# A nanobody against the exposed sheet of bS6c

The target was the small ribosomal subunit protein bS6c from the alga Phaeocystis, and the binder was a nanobody, a single antibody domain that grips with three loops. The site posed a mixed chemical problem. Its floor is a β-sheet whose strands present greasy side chains, among them Leu7, Met42, Val67 and Phe68, interspersed with polar or charged ones such as Glu9, Lys40 and Gln65. Beside the sheet runs the chain's tail, from Leu96 to Phe100, with a lysine, exposed backbone and an aromatic ring at the very end. A binder had to cover the oily floor without leaving the polar groups around it unsatisfied.

Every structure and every binding outcome described here was computed; none was measured at the bench.

Target sequence: MRKELELYEIILLLDPNLIDNEVNNKIEFYQEFLMGKGSKVMVQNQGRKGLSYAIKKFEAANFIQIVFLGNGKLINLLNSTIRRDERVLRHIVTKLNKTF

Starting nanobody sequence: QVQLQESGGGLVMTGGSLRLSCAVSGRTDSIFLYAWFRQAPGKEREFVSGMINGSTFIYSADSVKDRFTISRDKTKNTVYLQMNSLKPEDTAVYYCAASQKADLDYPRREEDFKYWGQGTQVTVSS

Predicted complex (target, then binder):
């Protein structure tokens, strides 16, 4: 049986020292990663924002918001990929809604 | 069923600001998107701004993206459109809309939305 796809949101906090082209390349990478696994994706670059406390000695980050369809297997693959990416300072995954 | 009711329209001078409200009632837990549309006299209804329910994800028409902000107060079940730096070309009837379909293609067409309010008039004078 196929598992139902659910709606997820991920916020990526990227290295604030990335220039615009490098940020766009990261956006494309994660977008293509998710779409390559059969997901549908919407992405918003929320820009560079200050942090309320430092993360890995950075006081700001580039905030990328991604909404996608997925399941637990895709989330595990995504988490593994993100943990290997030194340019991602932190990420937050939230399940938005159950079924539409 | 979902019901939408707009308020807050009126007459405002060029360069001014106005905040529209959309009271939402009914089965709101199943809504995926909220949006604002507008229709100027003699023109087709056009997308203004949208948001994913339960998220800060918003997207807007290029003509308003730096001036208008959609938001929602979950406690009041109310969707807002904050309109700043208003221009005469913003004069229109503004409609609140909602959709339960989770299409991730940046929905912005009238047919993408099932529920509609009756509209509120905004008039921007010089």
């Amino acid at each position: 049986m196929r598992k139902e796809l659910e709606l997820y949101e991920i916020i990526l906090l990227l290295d604030p020292n990335l220039i615009d082209n490098e940020v766009n390349n990261k956006i494309e990478f994660y977008q293509e990663f998710l779409m390559g696994k059969g997901s549908k994706v919407m992405v918003q670059n929320q820009g560079r924002k200050g942090l309320s406390y430092a993360i890995k000695k950075f006081e700001a980050a580039n905030f990328i918001q991604i909404v996608f369809l997925g399941n637990g297997k895709l989330i595990n693959l995504l988490n593994s990929t993100i943990r290997r990416d030194e340019r991602v300072l932190r990420h937050i995954v939230t399940k938005l809604n159950k079924t539409f | 069923q979902v019901q939408l009711q707009e308020s807050g329209g009126g007459l405002v001078m060029t360069g001014g600001s106005l905040r529209l409200s959309c009271a939402v009632s009914g089965r709101t837990d199943s809504i995926f998107l909220y949006a604002w549309f507008r229709q100027a006299p003699g023109k087709e209804r056009e997308f203004v701004s949208g948001m994913i329910n339960g998220s800060t994800f918003i997207y807007s028409a290029d003509s308003v993206k730096d001036r208008f902000t959609i938001s929602r107060d979950k406690t009041k079940n109310t969707v807002y459109l904050q309109m700043n730096s208003l221009k005469p070309e913003d004069t229109a009837v503004y409609y609140c809309a909602a959709s339960q379909k989770a299409d991730l293609d940046y929905p912005r067409r009238e047919e993408d939305f099932k529920y509609w309010g009756q509209g509120t008039q905004v008039t921007v004078s010089s």

Binder residues are numbered straight along the chain, not by an antibody scheme. Each mutant was built on the reference, meaning the best design so far, and compared with it.

## The first loop and its neighbors

The first mutant carried a single edit in the binder's first loop, threonine in place of Phe32. Predicted affinity stayed about the same, and the reference was kept. Phe32 had packed against the target's Leu7, whereas Thr32 merely grazed Asn97. A large aromatic contact was thus exchanged for almost nothing at no evident cost, which suggests that Phe32 had contributed little.

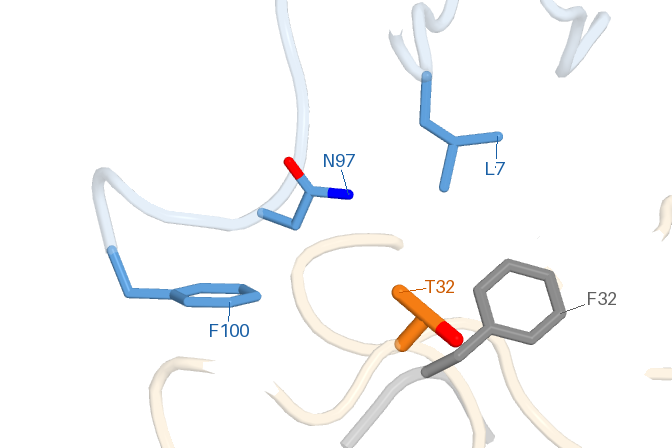
Close-up of threonine in place of Phe32, with the old side chain in gray, the new one in orange and the target's Leu7, Asn97 and Phe100 in blue. Dashes in these pictures mark polar contacts in a single prediction; the discussion ignores those that don't recur across predictions.

The second mutant had four edits: tyrosine in place of Asp29 in the first loop, and phenylalanine in place of Ser55, arginine in place of Thr56 and tyrosine in place of Phe57 in the second. In this variant, binding was predicted to be far weaker than in the reference, which stayed unchanged. Ser55 had hydrogen-bonded to Glu9 and rested on Leu96, Thr56 had hydrogen-bonded to Gln65, and Phe57 had covered Met42, Val43, Gln44, Gln65 and Val67. Asp29 had no steady contact. The model found no dependable pose for the mutant, so there were no new contacts to read. Bulk and charge introduced among close-fitting residues may have been responsible, but the four edits cannot be separated.

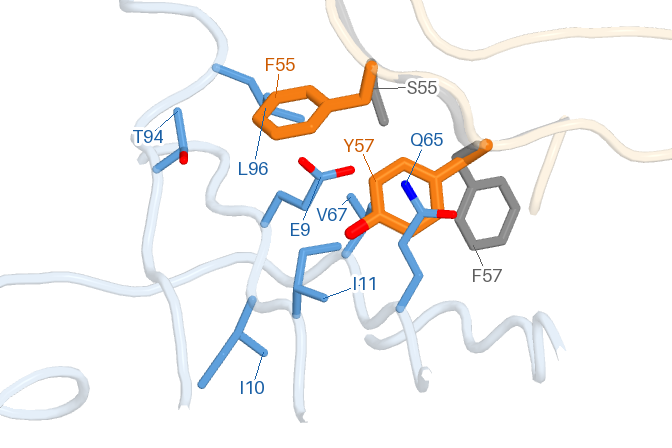
Close-up of phenylalanine in place of Ser55 and tyrosine in place of Phe57, laid onto the earlier design's pose, with the target's Glu9, Ile10, Ile11, Gln65, Val67, Thr94 and Leu96.

The next mutant combined threonine in place of Phe32 with valine in place of Tyr34, both in the first loop, and aspartate in place of Ser99 and asparagine in place of Lys101, both in the third. This variant was expected to show stronger binding than the reference, and it became the new one. Thr32 now lay against Lys98. Tyr34 had made no steady contact, while Val34 packed on Phe100, as did the binder's Val24 and Ile31. Thr28 gained a backbone-to-backbone hydrogen bond with Phe100, though Ile52 let go of Val67. Neither third-loop edit touched the target steadily. The new greasy contacts around Phe100 are a plausible source of the gain, but the edits were made together and the credit cannot be divided.

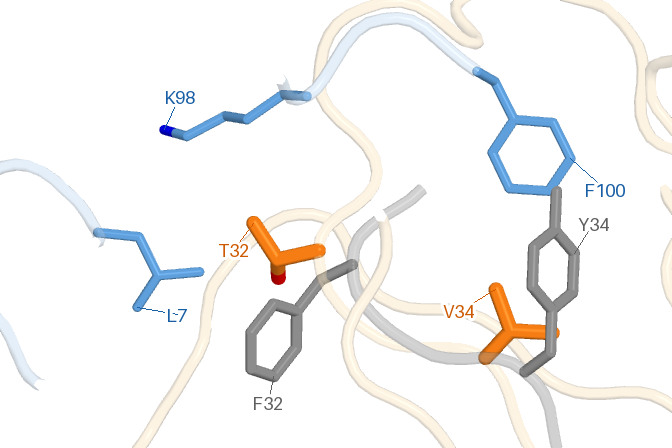
Close-up of threonine in place of Phe32 and valine in place of Tyr34, with the target's Leu7, Lys98 and Phe100.

Another four-edit mutant put tyrosine back in place of Val34, and added serine in place of Asn53, threonine in place of Ile58 and glutamate in place of Tyr106. Predicted affinity went down sharply, and the reference stood. In it, Val34 packed on Phe100; the Asn53 side chain hydrogen-bonded to the backbone of Lys98 and also packed on Phe100; Ile58 bonded to Gln44 through its own backbone; and Tyr106 lay on Met42 while its side chain bonded to the backbone of Val43. The mutant's placement was too uncertain to show what replaced these contacts. Several had been put at risk at once, so no single edit can be blamed.

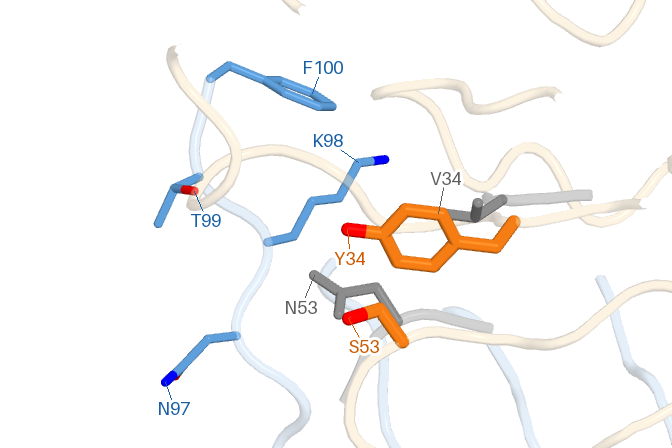
Close-up of serine in place of Asn53 and tyrosine in place of Val34, with the target's Asn97, Lys98, Thr99 and Phe100.

## The third loop over the sheet

The following mutant changed one third-loop residue, with arginine in place of Tyr106. In this variant, binding was predicted to be stronger than in the reference, so Arg106 was carried forward. The contacts do not readily explain this. Tyr106 had packed on Met42 and bonded to the backbone of Val43, while Arg106 held no steady contact at all. Elsewhere Ile52 regained Val67, and the salt bridge to the target's Lys40 passed from the binder's Asp103 to its Asp105. The benefit may be indirect, through a rearrangement of the loop.

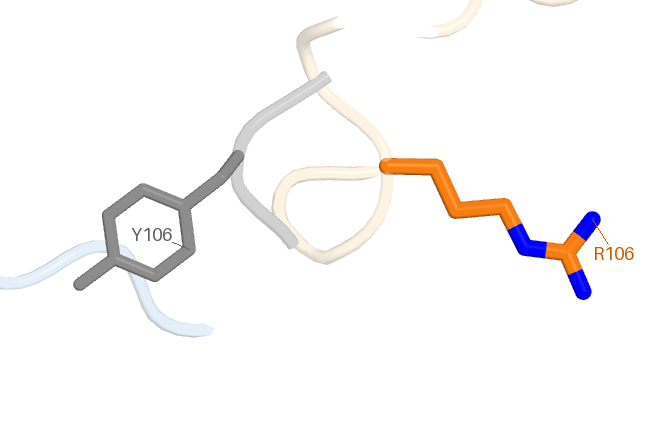
Close-up of arginine in place of Tyr106, with the old binder laid onto the new pose and no target residue close enough to be drawn.

A mutant spanning all three loops had isoleucine in place of Thr32, serine in place of Asn53, threonine in place of Ile58 and lysine in place of Arg108. It was expected to bind less well than the reference, which was retained. Ile32 packed on Leu7, where Thr32 had only brushed Leu7 and Lys98. Ser53 merely skimmed the tail, losing Asn53's bond to the Lys98 backbone and its packing on Phe100. Thr58 kept the backbone bond to Gln44, and residue 108 made no steady contact in either form. Ile52 also lost Met42, and Asn77 lost Phe100. The shorter serine side chain may have reached the tail less well, although the other edits could have contributed.

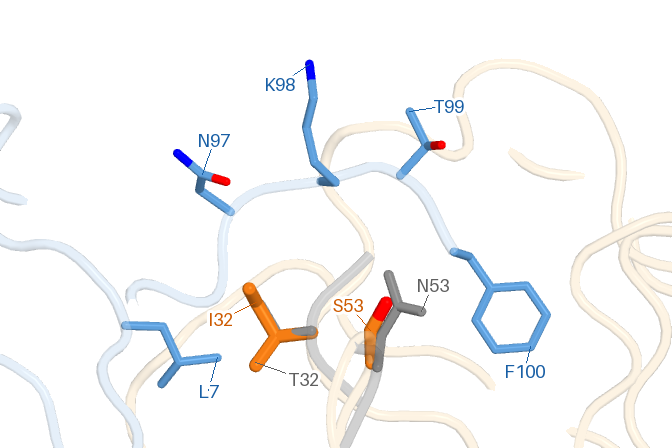
Close-up of serine in place of Asn53 and isoleucine in place of Thr32, with the target's Leu7, Asn97, Lys98, Thr99 and Phe100.

Next came serine in place of Asp29, arginine in place of Ile58, serine in place of Asp103 and aspartate in place of Leu104. Predicted affinity for this mutant fell a long way, leaving the reference as it was. Leu104 had covered Leu7, Lys40, Met42, Val67 and Phe68; Asp104 only grazed Val41 and Met42. Asp103's light touch on Lys40 vanished, as did the salt bridge from Asp105. Thr28 lost its backbone bond with Phe100, and Tyr59 lost Met42. Residue 29 stayed at the margin, and Arg58 kept the backbone bond to Gln44. A charged group is poorly suited to a greasy floor, which probably made Asp104 costly, but the bundle offers no proof.

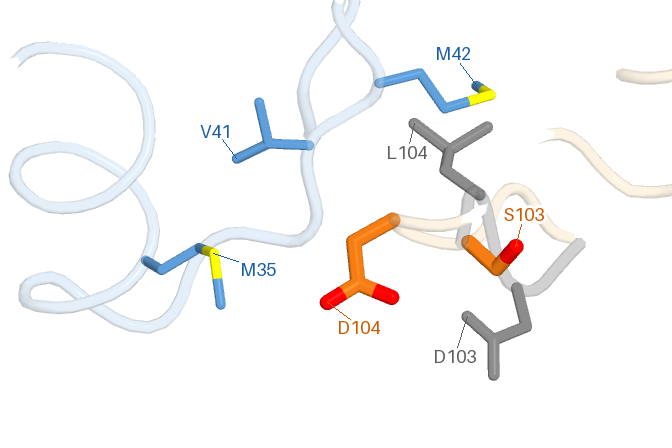
Close-up of aspartate in place of Leu104 and serine in place of Asp103, with the old binder laid onto the new pose and the target's Met35, Val41 and Met42.

## The second loop, from sheet to tail

One mutant tested the middle of the second loop alone, with arginine in place of Phe57. In this variant, binding was predicted to be far weaker than in the reference, and the edit was dropped. Phe57 had spread over Met42, Val43, Gln44, Gln65 and Val67. With arginine there, no trustworthy pose emerged. The likely reason is that a positive charge cannot replace an aromatic ring on a largely greasy surface.

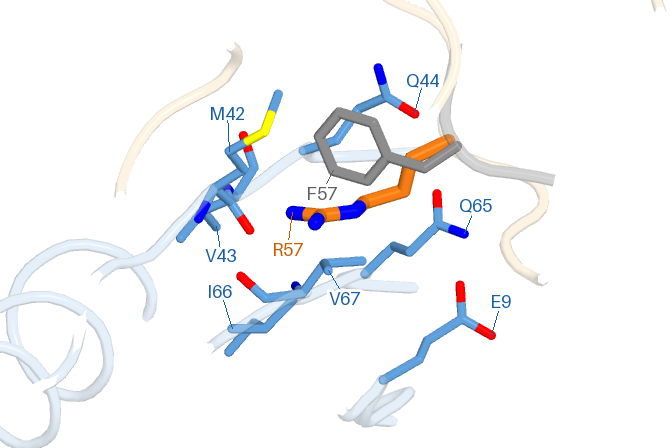
Close-up of arginine in place of Phe57, laid onto the earlier design's pose, with the target's Glu9, Met42, Val43, Gln44, Gln65, Ile66 and Val67.

A broader mutant had serine in place of Thr28, threonine in place of Asn53, tyrosine in place of Gly54 and histidine in place of Phe57. It was expected to bind far more weakly than the reference, which remained in force. At stake were Thr28's backbone bond with Phe100, Asn53's hold on the tail, Gly54's light touch on Leu96 and Asn97, and Phe57's broad cover of the sheet. Again the computed pose was too doubtful to interpret. Histidine is more polar than phenylalanine and may have suited the sheet less, but its effect was not isolated.

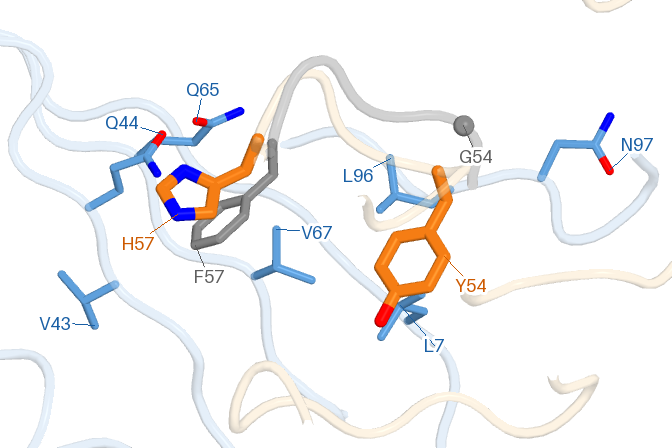
Close-up of histidine in place of Phe57 and tyrosine in place of Gly54, laid onto the earlier design's pose, with the target's Leu7, Val43, Gln44, Gln65, Val67, Leu96 and Asn97.

Position 53 was then examined alone, with alanine in place of Asn53. Predicted affinity dropped steeply, and Asn53 stayed in the reference. Its side chain had bonded to the backbone of Lys98 and packed on Phe100; Ala53 only grazed Leu96, Asn97 and Phe100. Alanine's side chain cannot form a hydrogen bond, and this loss probably accounts for much of the decline.

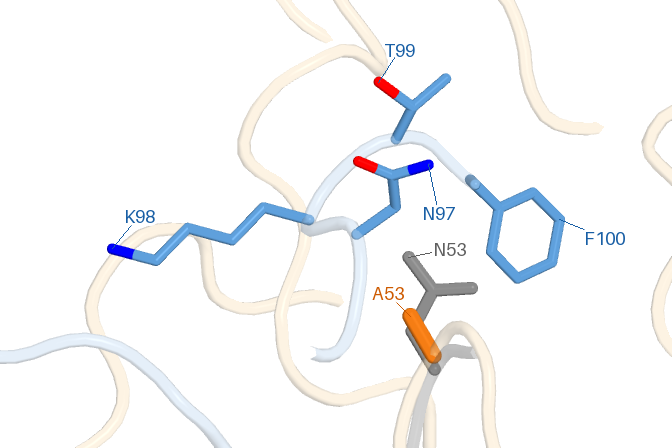
Close-up of alanine in place of Asn53, with the target's Asn97, Lys98, Thr99 and Phe100.

## The third loop and its flanks

Near the end of the third loop, one mutant had valine in place of Asp112. In this variant, binding was predicted to be stronger than in the reference, and Val112 was adopted. Neither residue touched the target steadily. The one listed gain was a salt bridge between the binder's Asp103 and the target's Lys40. Any benefit must therefore have been indirect, and the contacts do not show how it arose.

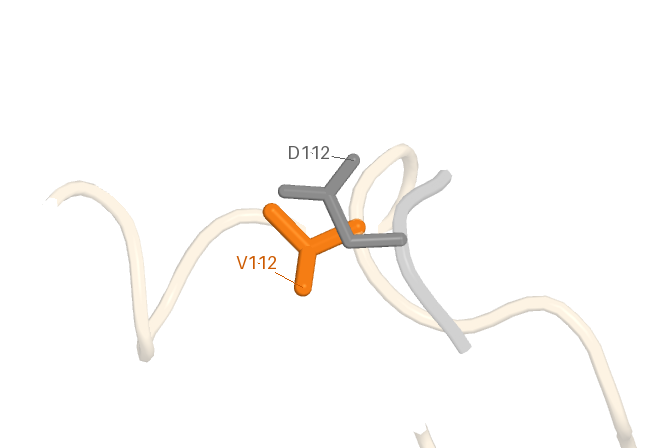
Close-up of valine in place of Asp112, with no target residue close enough to be drawn.

The mutant with methionine in place of Asp105 altered the side chain lying against Lys40. It was expected to bind more weakly than the reference, which was kept. Met105 still packed on Lys40 and added Met35, but the salt bridge from neighboring Asp103 disappeared. Extra greasy contact apparently did not make up for less negative charge beside a lysine.

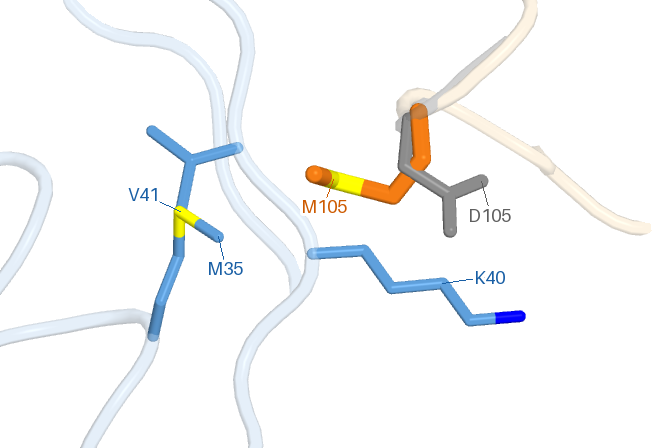
Close-up of methionine in place of Asp105, with the target's Met35, Lys40 and Val41.

Two positions along, another mutant had serine in place of Pro107. Predicted affinity stayed about the same, and the reference did not change. Proline and serine both packed on Met42, which fits the even result.

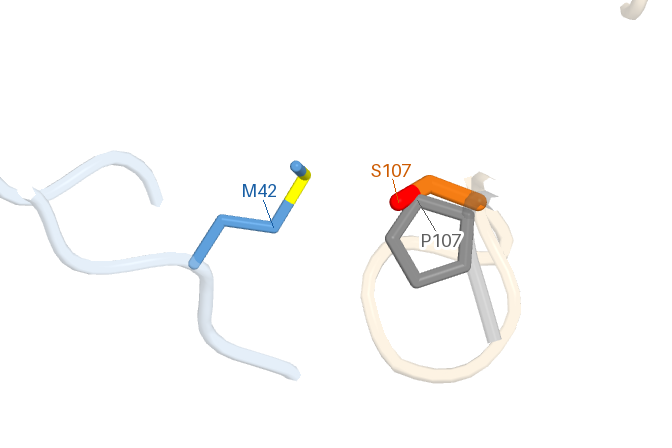
Close-up of serine in place of Pro107, with the target's Met42.

At the loop's other end, glutamate was set in place of Ala102. In this variant, binding was predicted to be about as strong as in the reference, so Ala102 stayed. Both residues packed on Leu69, and Glu102 added a salt bridge to Lys98. The new charge pair brought no visible profit, perhaps because an exposed salt bridge gains little over contacts with water.

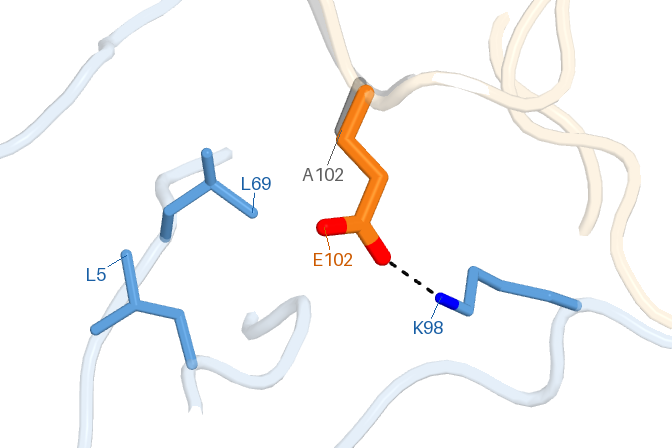
Close-up of glutamate in place of Ala102, with the target's Leu5, Leu69 and Lys98.

## The target's tail

Position 53 was revisited with aspartate in place of Asn53. The mutant was expected to bind roughly on par with the reference, which was left alone. Asp53 packed on Lys98, Thr99 and Phe100 and bonded to both the backbone and the side chain of Thr99, replacing Asn53's bond to the Lys98 backbone. Around it, Thr28 and Ile31 lost backbone bonds to the tail, Asp29 gained one, and Arg72 shifted its bond from the backbone of Phe100 to that of Thr99. Aspartate can still accept hydrogen bonds, which may be why the exchange came out even.

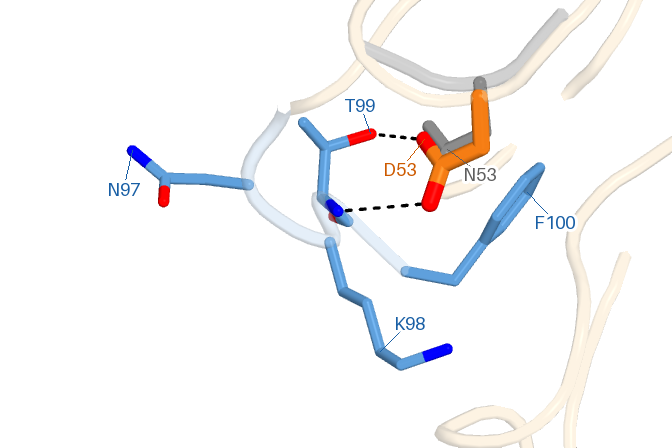
Close-up of aspartate in place of Asn53, with the target's Asn97, Lys98, Thr99 and Phe100.

A further mutant joined alanine in place of Thr28, tyrosine in place of Leu33, alanine in place of Ser55 and glycine in place of Asp103. Predicted affinity went down by a large margin, and the reference held. Ser55 had bonded to Glu9 and Gln65 and packed on Leu96, but Ala55 only skimmed them. Gly103 lost the salt bridge to Lys40, and Ala28 lost the backbone bond with Phe100. Residue 33 had no steady contact before or after. Asn53 moved its bonds to the backbones of Asn97 and Thr99 and no longer packed on Phe100. Losing polar partners at several points fits the decline, but the shares remain unknown.

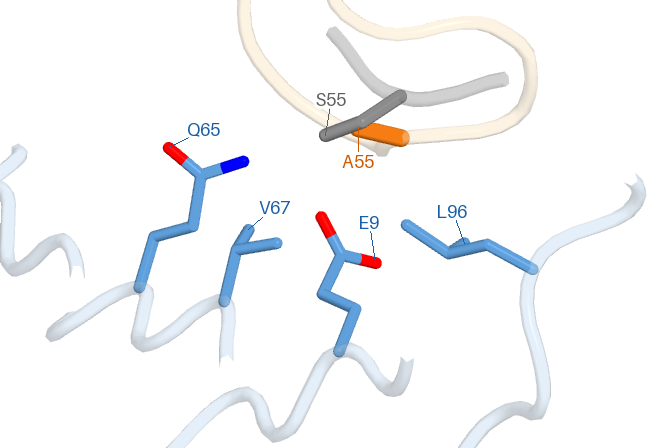
Close-up of alanine in place of Ser55, with the target's Glu9, Gln65, Val67 and Leu96.

The overall best was therefore the mutant that introduced Val112. It differed from the starting nanobody by Thr32, Val34, Asp99, Asn101, Arg106 and Val112, and its predicted binding was far stronger than the start's.

Best design sequence: QVQLQESGGGLVMTGGSLRLSCAVSGRTDSITLVAWFRQAPGKEREFVSGMINGSTFIYSADSVKDRFTISRDKTKNTVYLQMNSLKPEDTAVYYCAADQNADLDRPRREEVFKYWGQGTQVTVSS

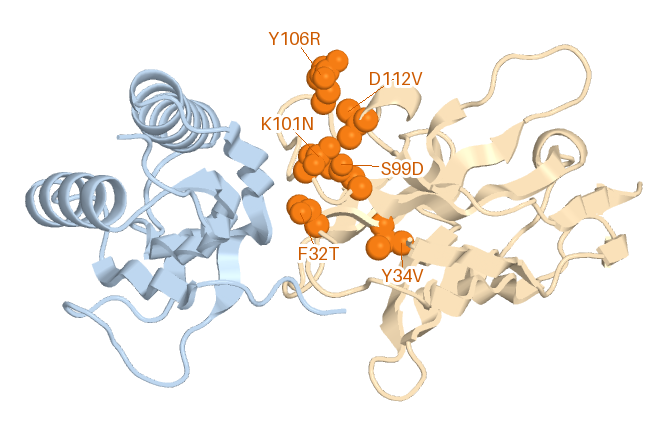
The whole final complex, with the target in pale blue, the binder in pale orange and the side chains that differ from the start shown as orange spheres.

## What this target wants from a binder

The predictions favor a greasy center with polar contacts around it. Position 57 wants a large aromatic side chain over Met42 and Val67: arginine failed there alone, while tyrosine and histidine were tried only in bundles. Leucine at 104 suits the same floor, and aspartate there is best avoided, though that edit also had company.

At the tail, position 53 favors a side chain that can hydrogen-bond. Asparagine and aspartate were predicted to be about equal and alanine far worse; serine and threonine appeared only in losing combinations. Small greasy residues such as Val34 seem to suit Phe100, again without isolated proof. Serine at 55 is worth keeping for Glu9 and Gln65, since both replacements came in mutants that fell far behind.

Near Lys40, the predictions favor negative charge at 103 and 105, with the clearest support at 105. Positions 32, 102 and 107 look more forgiving. Arg106 and Val112 helped without touching the target steadily, a reminder that a missing contact does not make a position unimportant, and that an added one, like the salt bridge from Glu102, need not improve binding.